The binder covered a mostly helical surface of the target, a hemerythrin domain-containing protein. Exposed leucines and a methionine lay beside small glycines there, with many acidic side chains around them.

Target sequence: MSRTIERLQADHREFLRVLAHMESAMDNCLQGEEIDRPLMREFVEYCSGHADTFHHPLEDQLFRCLLARDPQLAPVIRRLEQEHLELRWATRDLREMLDEMQARELVRRDRFLEAMGEYLGLYFHHIQSEEKELFIHARRLLTAEDNTWLDGWLNQAPETNFGHSEALPRLGAVIQAEA

The starting design was a 76-residue minibinder with three helices: LRIAFALKVKLALAERRNPGDPEFAKKLQKLYDRLIKAMQRAAEEGGEGEEEYEKEVEEINEEFEKLLAKHERKKR

Folding the sequences together gives this model.
């Protein structure tokens, strides 16, 4: 298995743990608890600072390689690339909603919860689609040259501290949990 | 699949925002219970019946949209 695929799958396992935690937090809000705004802000920063700026751009390079090897993957790749843009836009929108939200304001609270629900749903589906429809083909399709190209991108990535408990006090334990 | 959790949220919020309509609340609760049962079954089966699950969730969403549109026409 290529170094790039192994990294992306490790990221996916971490993302899925975080998403499951956020689903539980959402369930609490749906039952009447106040929104845990510090937790929601940590989640938005995690998605923006890791997913949107490192994980998805690396996947886009992988998608380029896969498309060159098997043009029949074009419809799936186009959809997944569009989903990366949609997720980036949604992350920005969630941050804005948190910034504008006032204490005890029900209308903006409900708008945020609806947007968060759509975001979590899109993220869960997106990750599953990548694993089931695309990554299963990557080992047989990627050439040595493709792996060298992708390793160049991976080697330029800074070591991420996202998930460290001191930086993300609420999400750190979830991110650092082993599979 | 993609819309399932979003639909769960929408059903829960619709009920909380319309407390004075017991018939609407009853119909929403039926859709919510149907959705939760479908989600639990999908989680237990580990991907088997995914097409049936997606179809059920889409049907629930369509019924919710119709119910909401009908309720909005009745609202003053």
């Amino acid at each position: 298995m290529s170094r790039t695929i192994e990294r992306l799958q490790a990221d996916h396992r971490e993302f899925l743990r975080v998403l499951a935690h956020m689903e539980s937090a959402m369930d609490n809000c749906l039952q009447g608890e106040e929104i845990d705004r510090p937790l929601m802000r940590e989640f938005v920063e995690y998605c923006s600072g890791h997913a949107d700026t490192f994980h998805h751009p690396l996947e886009d390079q992988l998608f380029r390689c896969l498309l060159a090897r098997d043009p029949q993957l074009a419809p799936v790749i186009r959809r997944l690339e569009q989903e990366h843009l949609e997720l980036r836009w949604a992350t920005r929108d969630l941050r804005e909603m948190l910034d504008e939200m006032q204490a005890r304001e029900l209308v903006r609270r409900d708008r945020f919860l609806e947007a968060m629900g759509e975001y979590l749903g899109l993220y869960f589906h997106h990750i599953q689609s990548e694993e089931k429809e695309l990554f299963i083909h990557a080992r047989r399709l990627l050439t040595a040259e493709d792996n060298t190209w992708l390793d160049g991108w991976l080697n330029q990535a800074p070591e991420t501290n996202f998930g460290h408990s001191e930086a993300l006090p609420r999400l750190g334990a979830v991110i650092q949990a082993e599979a | 699949l993609r819309i399932a959790f979003a639909l769960k949220v929408k059903l829960a919020l619709a009920e909380r925002r319309n407390p004075g309509d017991p018939e609407f609340a009853k119909k929403l609760q039926k859709l919510y219970d149907r959705l939760i049962k479908a989600m639990q079954r999908a989680a237990e089966e580990g991907g088997e019946g995914e097409e049936e699950y997606e179809k059920e969730v889409e049907e629930i969403n369509e019924e919710f949209e119709k119910l909401l549109a009908k309720h909005e026409r009745k609202k003053r």

All structures and binding outcomes here came from computation, and none was measured in a lab. Each round mutated the best design so far, which I call the template, and scoring above it means better predicted binding.

Round 1 made L1M+V9I+E50D. The binder's L1 had no stable contact with the target, V9 rested against target L30 and L113, and E50 formed a salt bridge with target K132. The variant scored below the template. I9 additionally reached target M26 and E114, M1 stayed unengaged, and D50 lost the bridge. Aspartate may have been too short to reach the lysine, though the three mutations were not separated.

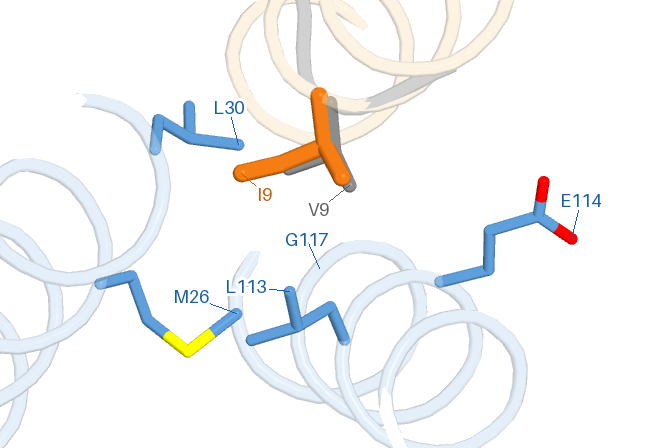
V9I beside target M26, L30, L113, E114 and G117, with the old side chain in gray, the new one in orange and target residues in blue. Dashes in these pictures mark polar contacts in a single prediction; some don't hold up in repeat predictions, and the text doesn't count them.

Round 2 tried L13P in helix 1, where the leucine lay against target L30, D110, L113 and E114. This fell far below the template, and no reliable binding pose emerged. Proline lacks the backbone NH that a helix needs, so it probably distorted the helix as well as removing the leucine's contacts.

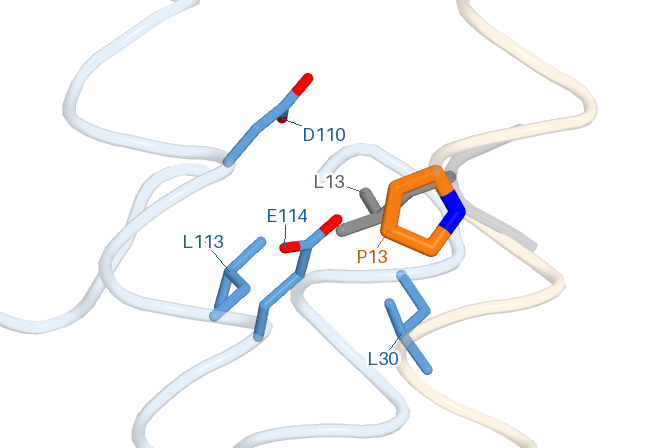
L13P overlaid on the template's pose, near target L30, D110, L113 and E114.

In round 3, K8Q replaced a helix 1 lysine that was paired with target D27. The score came in far below the template's, without a trustworthy placement for the binder. Glutamine can hydrogen bond but is neutral, which suggests that the positive charge mattered beside this aspartate.

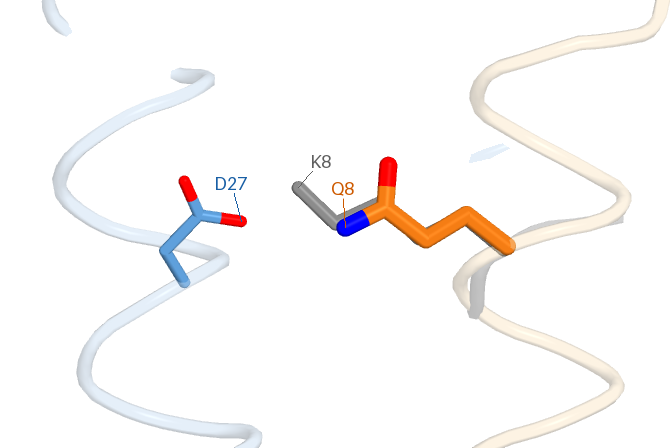
K8Q and target D27.

Round 4 made A25V in helix 2, at a position with no lasting target contact. It scored above the template and was carried forward. V25 did not engage the target either, but binder K8 added a salt bridge to target E23, V9 reached target E114, and K10 lost its bridge to target E118. The larger side chain may have adjusted how the binder's helices sat together, though the contacts did not establish a cause.

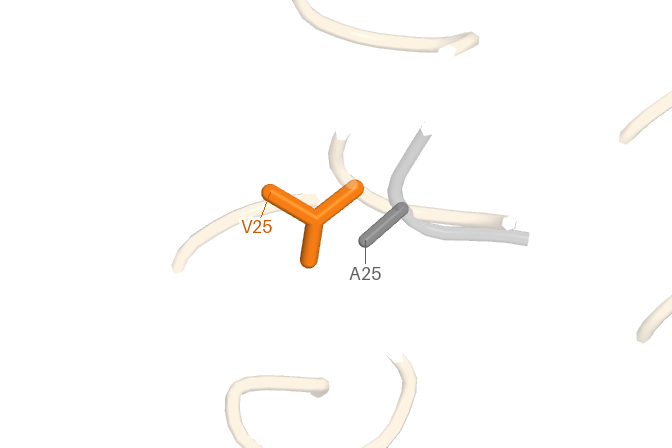
A25V, with no target residue close enough to draw.

Round 5 tested L13W, with the leucine now touching target L30, D110 and E114. The result was far below the template, and the complex could not be modelled with confidence. Tryptophan's double ring was probably too bulky for the space the leucine had occupied.

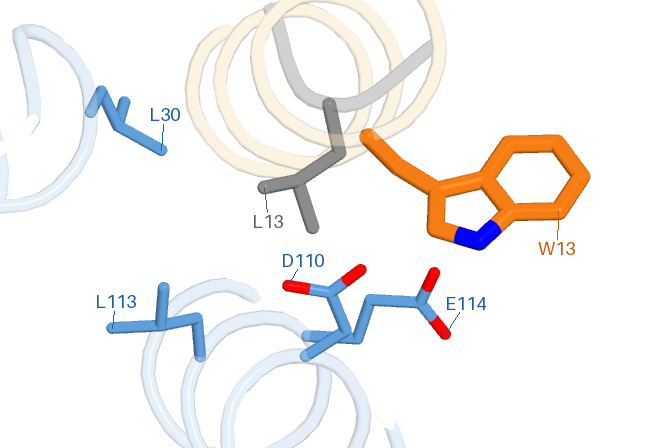
L13W overlaid on the template's pose, near target L30, D110, L113 and E114.

Round 6 combined F5I+A6G+A12V, all in helix 1. The binder's F5 had contacted target E23, G117 and L120, A6 had touched target E118, and A12 had touched target L30. Together the mutations scored above the template, and all three were kept.

I5 retained the phenylalanine's partners and added target G121 and F124. G6 only grazed target G117 and E118, while V12 stayed against L30. Elsewhere, binder K10 regained its bridge to target E118, and binder R16 hydrogen bonded to the backbone of target L30. Smaller residues at 5 and 6 may have let the helix settle closer over the target's glycines, but no single mutation could be credited.

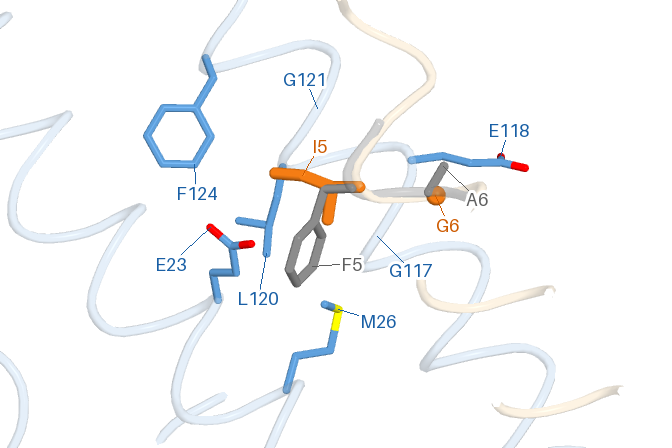
F5I and A6G among target E23, M26, G117, E118, L120, G121 and F124.

Round 7 introduced Y53I in helix 3, where the tyrosine had no regular partner on the target. The design landed far below the template. I53 had no partner either, yet binder R2 lost its salt bridge to target E86. The tyrosine may have supported the binder's own fold, but the interface contacts left the size of the drop unexplained.

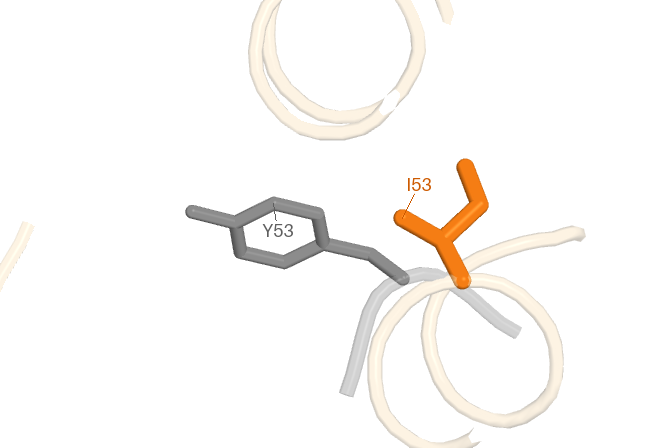
Y53I, with the old binder laid onto the new pose and no target residue close enough to draw.

Round 8 made I5N+R17T+M39Y. Binder I5 sat against target E23, G117, L120, G121 and F124, R17 bridged to target D110, and M39 in helix 2 just brushed target E23. This combination scored below the template.

N5 hydrogen bonded to target E23 and touched M26 and G117, but gave up L120, G121 and F124. T17 only skimmed target D110, and Y39 made no persistent contact. Binder R2 moved from target E86, L122 and H125 to E23 and F124, while G6 formed a backbone hydrogen bond with target G117. The new polar contacts apparently did not make up for the lost packing and salt bridges.

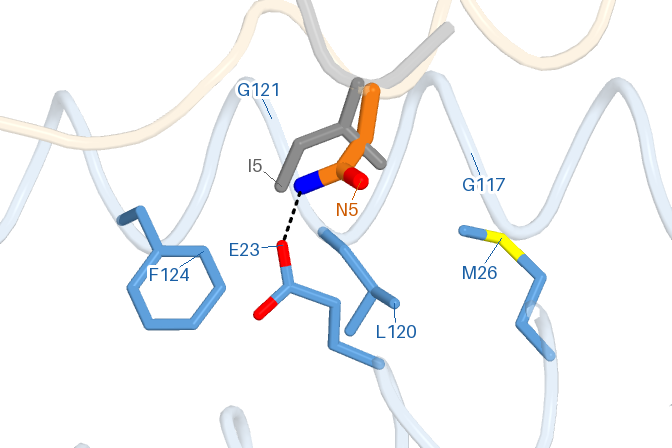
I5N with target E23, M26, G117, L120, G121 and F124.

Round 9 tried I5F+K8Q+R16L. Binder I5 occupied the patch around target L120, and K8 bridged to target E23 and D27. R16 bonded to the backbone of target L30, although it lay near the like charge of target R109. The variant scored far below the template and had no dependable pose. K8Q alone had done the same on an earlier template, so it may have been enough here, leaving the other two mutations hard to judge.

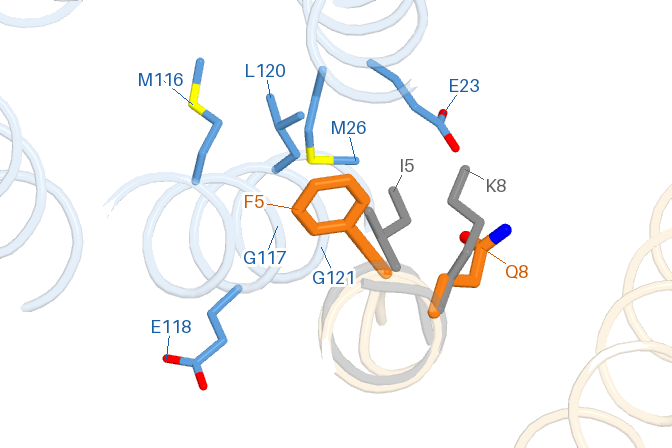
I5F and K8Q overlaid on the template's pose, near target E23, M26, M116, G117, E118, L120 and G121.

In round 10, I5H+L13N+R16L changed the isoleucine beside target L120, the leucine against target L30, D110 and E114, and the arginine bonded to that L30's backbone. Its score was far below the template's, and the binder's position was uncertain. Making two hydrophobic contact residues more polar was a plausible cause, though the loss of binder R16 could have contributed.

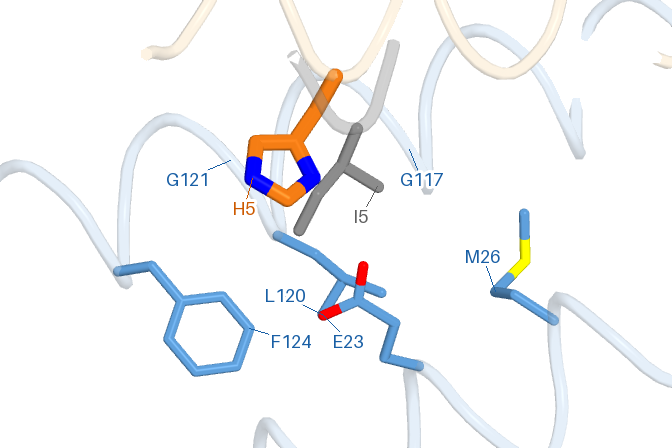
I5H with target E23, M26, G117, L120, G121 and F124.

Round 11 made K74R near the end of helix 3, where the lysine did not engage the target. It scored about level with the template, which stayed in place. The arginine also made no stable contact, as might be expected of a charge-preserving swap outside the interface.

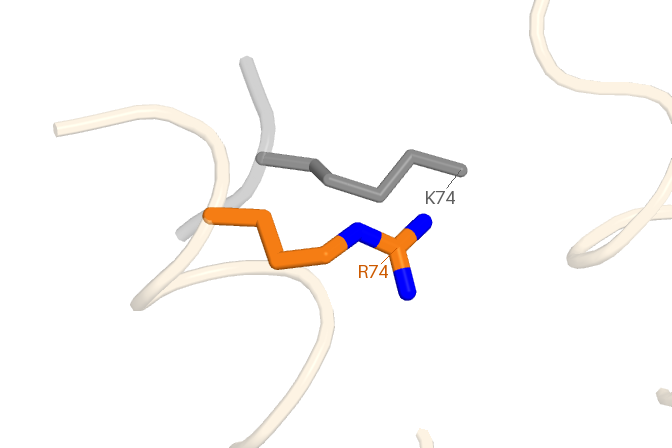
K74R, with no target residue near enough to show.

Round 12 tested Q40K, at a helix 2 glutamine with no consistent target contact. The score was essentially unchanged, and the mutation was not kept. K40 found no partner, so extra positive charge seemed to offer little when it was out of reach of the target's acidic residues.

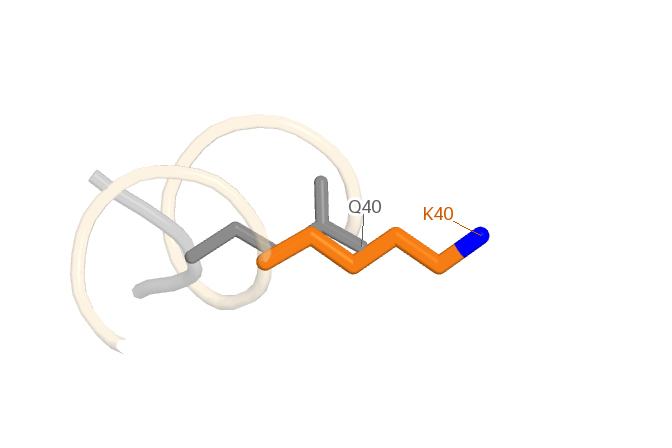
Q40K, with no target residue within drawing range.

Round 13 combined R2L+V9A+R17I. Binder R2, in the loop before helix 1, bridged to target E86 and lay against L122 and H125. V9 touched target M26, L30, L113 and E114, and R17 paired with target D110. The trio came out far below the template, with no convincing bound arrangement. Removing two salt bridges while shrinking a central hydrophobic residue probably cost too much, though each one's share was unknown.

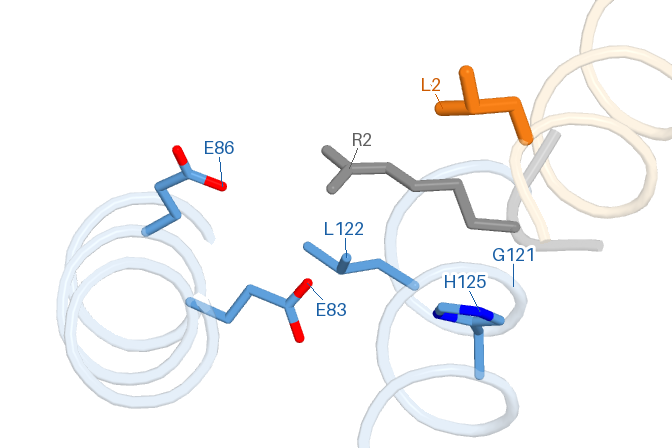
R2L near target E83, E86, G121, L122 and H125.

Round 14 made K55R in helix 3, at a lysine without a steady partner on the target. It scored neither clearly above nor below the template and was set aside. R55 kept the charge and stayed out of the interface, which likely explained the tie.

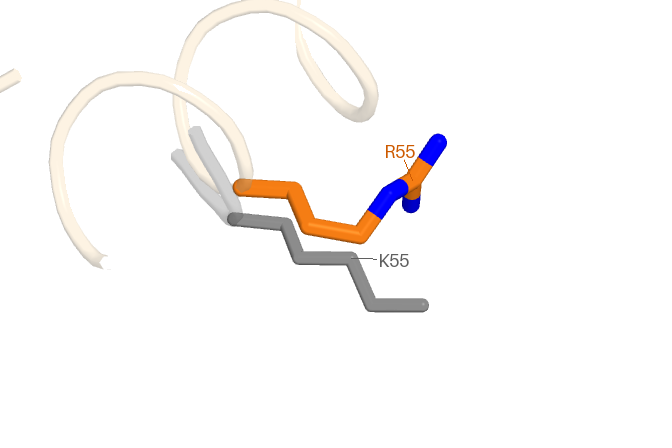
K55R, with no target residue close enough to appear.

Round 15 tried R2N, replacing the arginine that contacted target E86, L122 and H125. This one scored below the template. N2 hydrogen bonded to target E23 instead, binder G6 gained a backbone hydrogen bond to target G117, and V9 lost touch with target M26. A short, neutral amide apparently could not replace arginine's charge and reach.

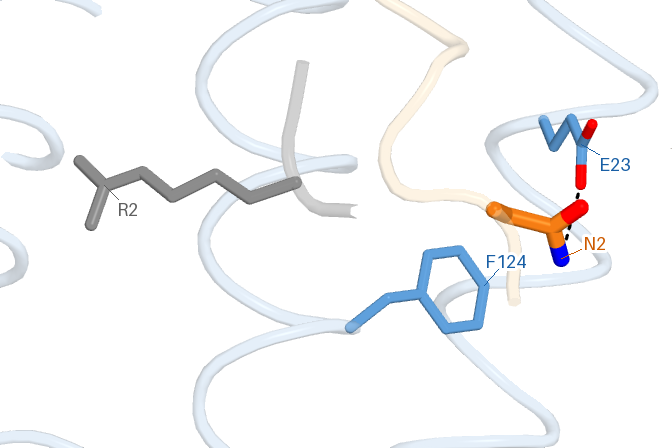
R2N near target E23 and F124, with the old binder laid onto the new pose.

Round 16 made L13F, at the leucine that met target L30, D110 and E114. The variant finished far below the template. F13 kept those partners and added target L113, and binder I3 reached target F124, but R2 lost E86, L122 and H125 on the target. The ring may have shifted helix 1 enough to dislodge that arginine. Along with the tryptophan result, this suggested that the site had little room for aromatic bulk.

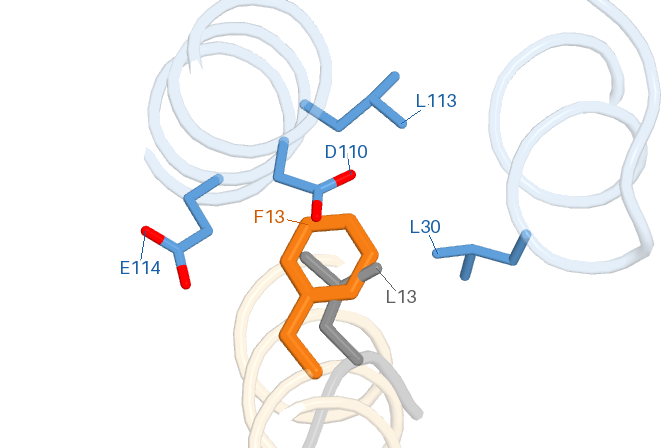
L13F with target L30, D110, L113 and E114.

In round 17, I5T altered the isoleucine lying against target E23, G117, L120, G121 and F124. It scored below the template, and T5 retained only G117 of those partners. Threonine is branched like isoleucine but smaller and more polar, so it probably covered too little of this largely nonpolar patch.

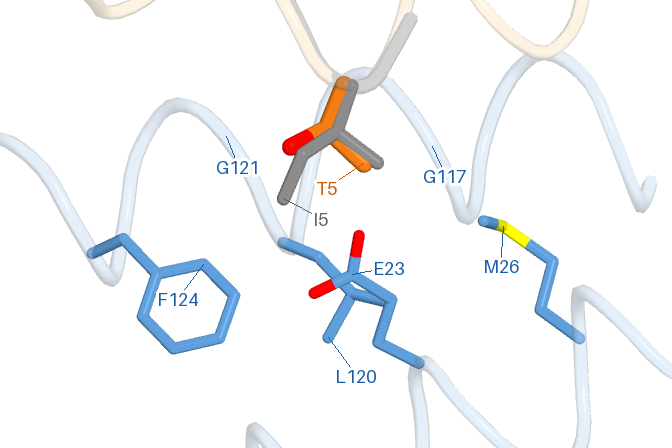
I5T with target E23, M26, G117, L120, G121 and F124.

Round 18 tested K10Y, at the helix 1 lysine paired with target E118. The score dropped far below the template's, and no pose could be assigned with confidence. Tyrosine removed a positive charge and put a bulky ring beside the target's glutamates. The lost bridge may not have been the whole cause, since the round 4 design had scored well without it.

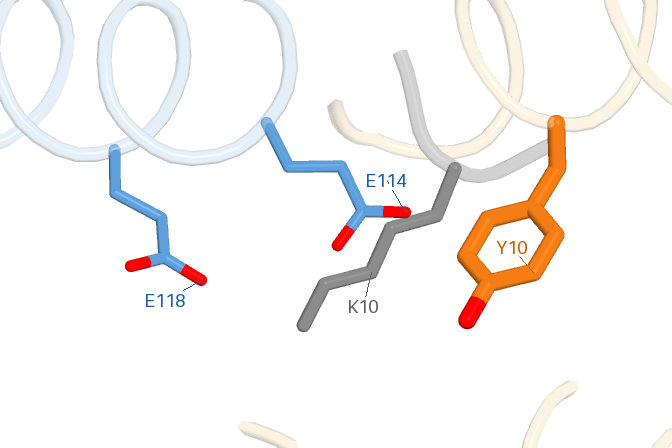
K10Y overlaid on the template's pose, near target E114 and E118.

The best design overall was the round 6 template, carrying F5I+A6G+A12V+A25V. It scored far above the starting design, and its interface was predicted with confidence.

Final sequence: LRIAIGLKVKLVLAERRNPGDPEFVKKLQKLYDRLIKAMQRAAEEGGEGEEEYEKEVEEINEEFEKLLAKHERKKR

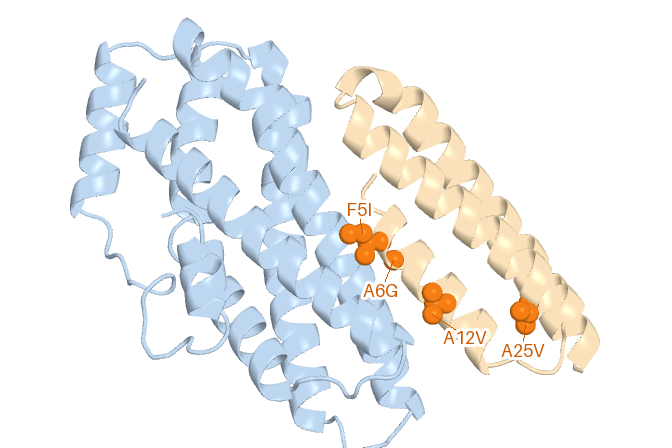
The final complex, with the target in pale blue, the binder in pale orange and the side chains that differ from the start as orange spheres.

For this target, the predictions favored a helix with a moderately sized aliphatic face. That meant binder I5 over the target's G117, L120, G121 and F124, V9 against target M26, L30 and L113, and V12 and L13 against target L30. The best design also had glycine at 6 and valine at 25, the latter outside the interface. Support for G6, V12 and the choice of isoleucine over phenylalanine at 5 came from their joint introduction.

Around that face, the predictions favored long, positive side chains next to the target's acidic ones: binder R2 with target E86, K8 with E23 and D27, K10 with E118, and R17 with D110. Single mutations supported the first three. Binder R17, the R16 bond to target L30's backbone and the E50 bridge to target K132 were only tested by mutations made in combination.

The changes to avoid, by these predictions, were proline or aromatic rings at binder position 13, polar residues at 5, neutral replacements at 2, 8 or 10, and isoleucine in place of Y53. Extra contacts were not enough by themselves, and the variants that pulled binder R2 away from target E86 all scored below their template.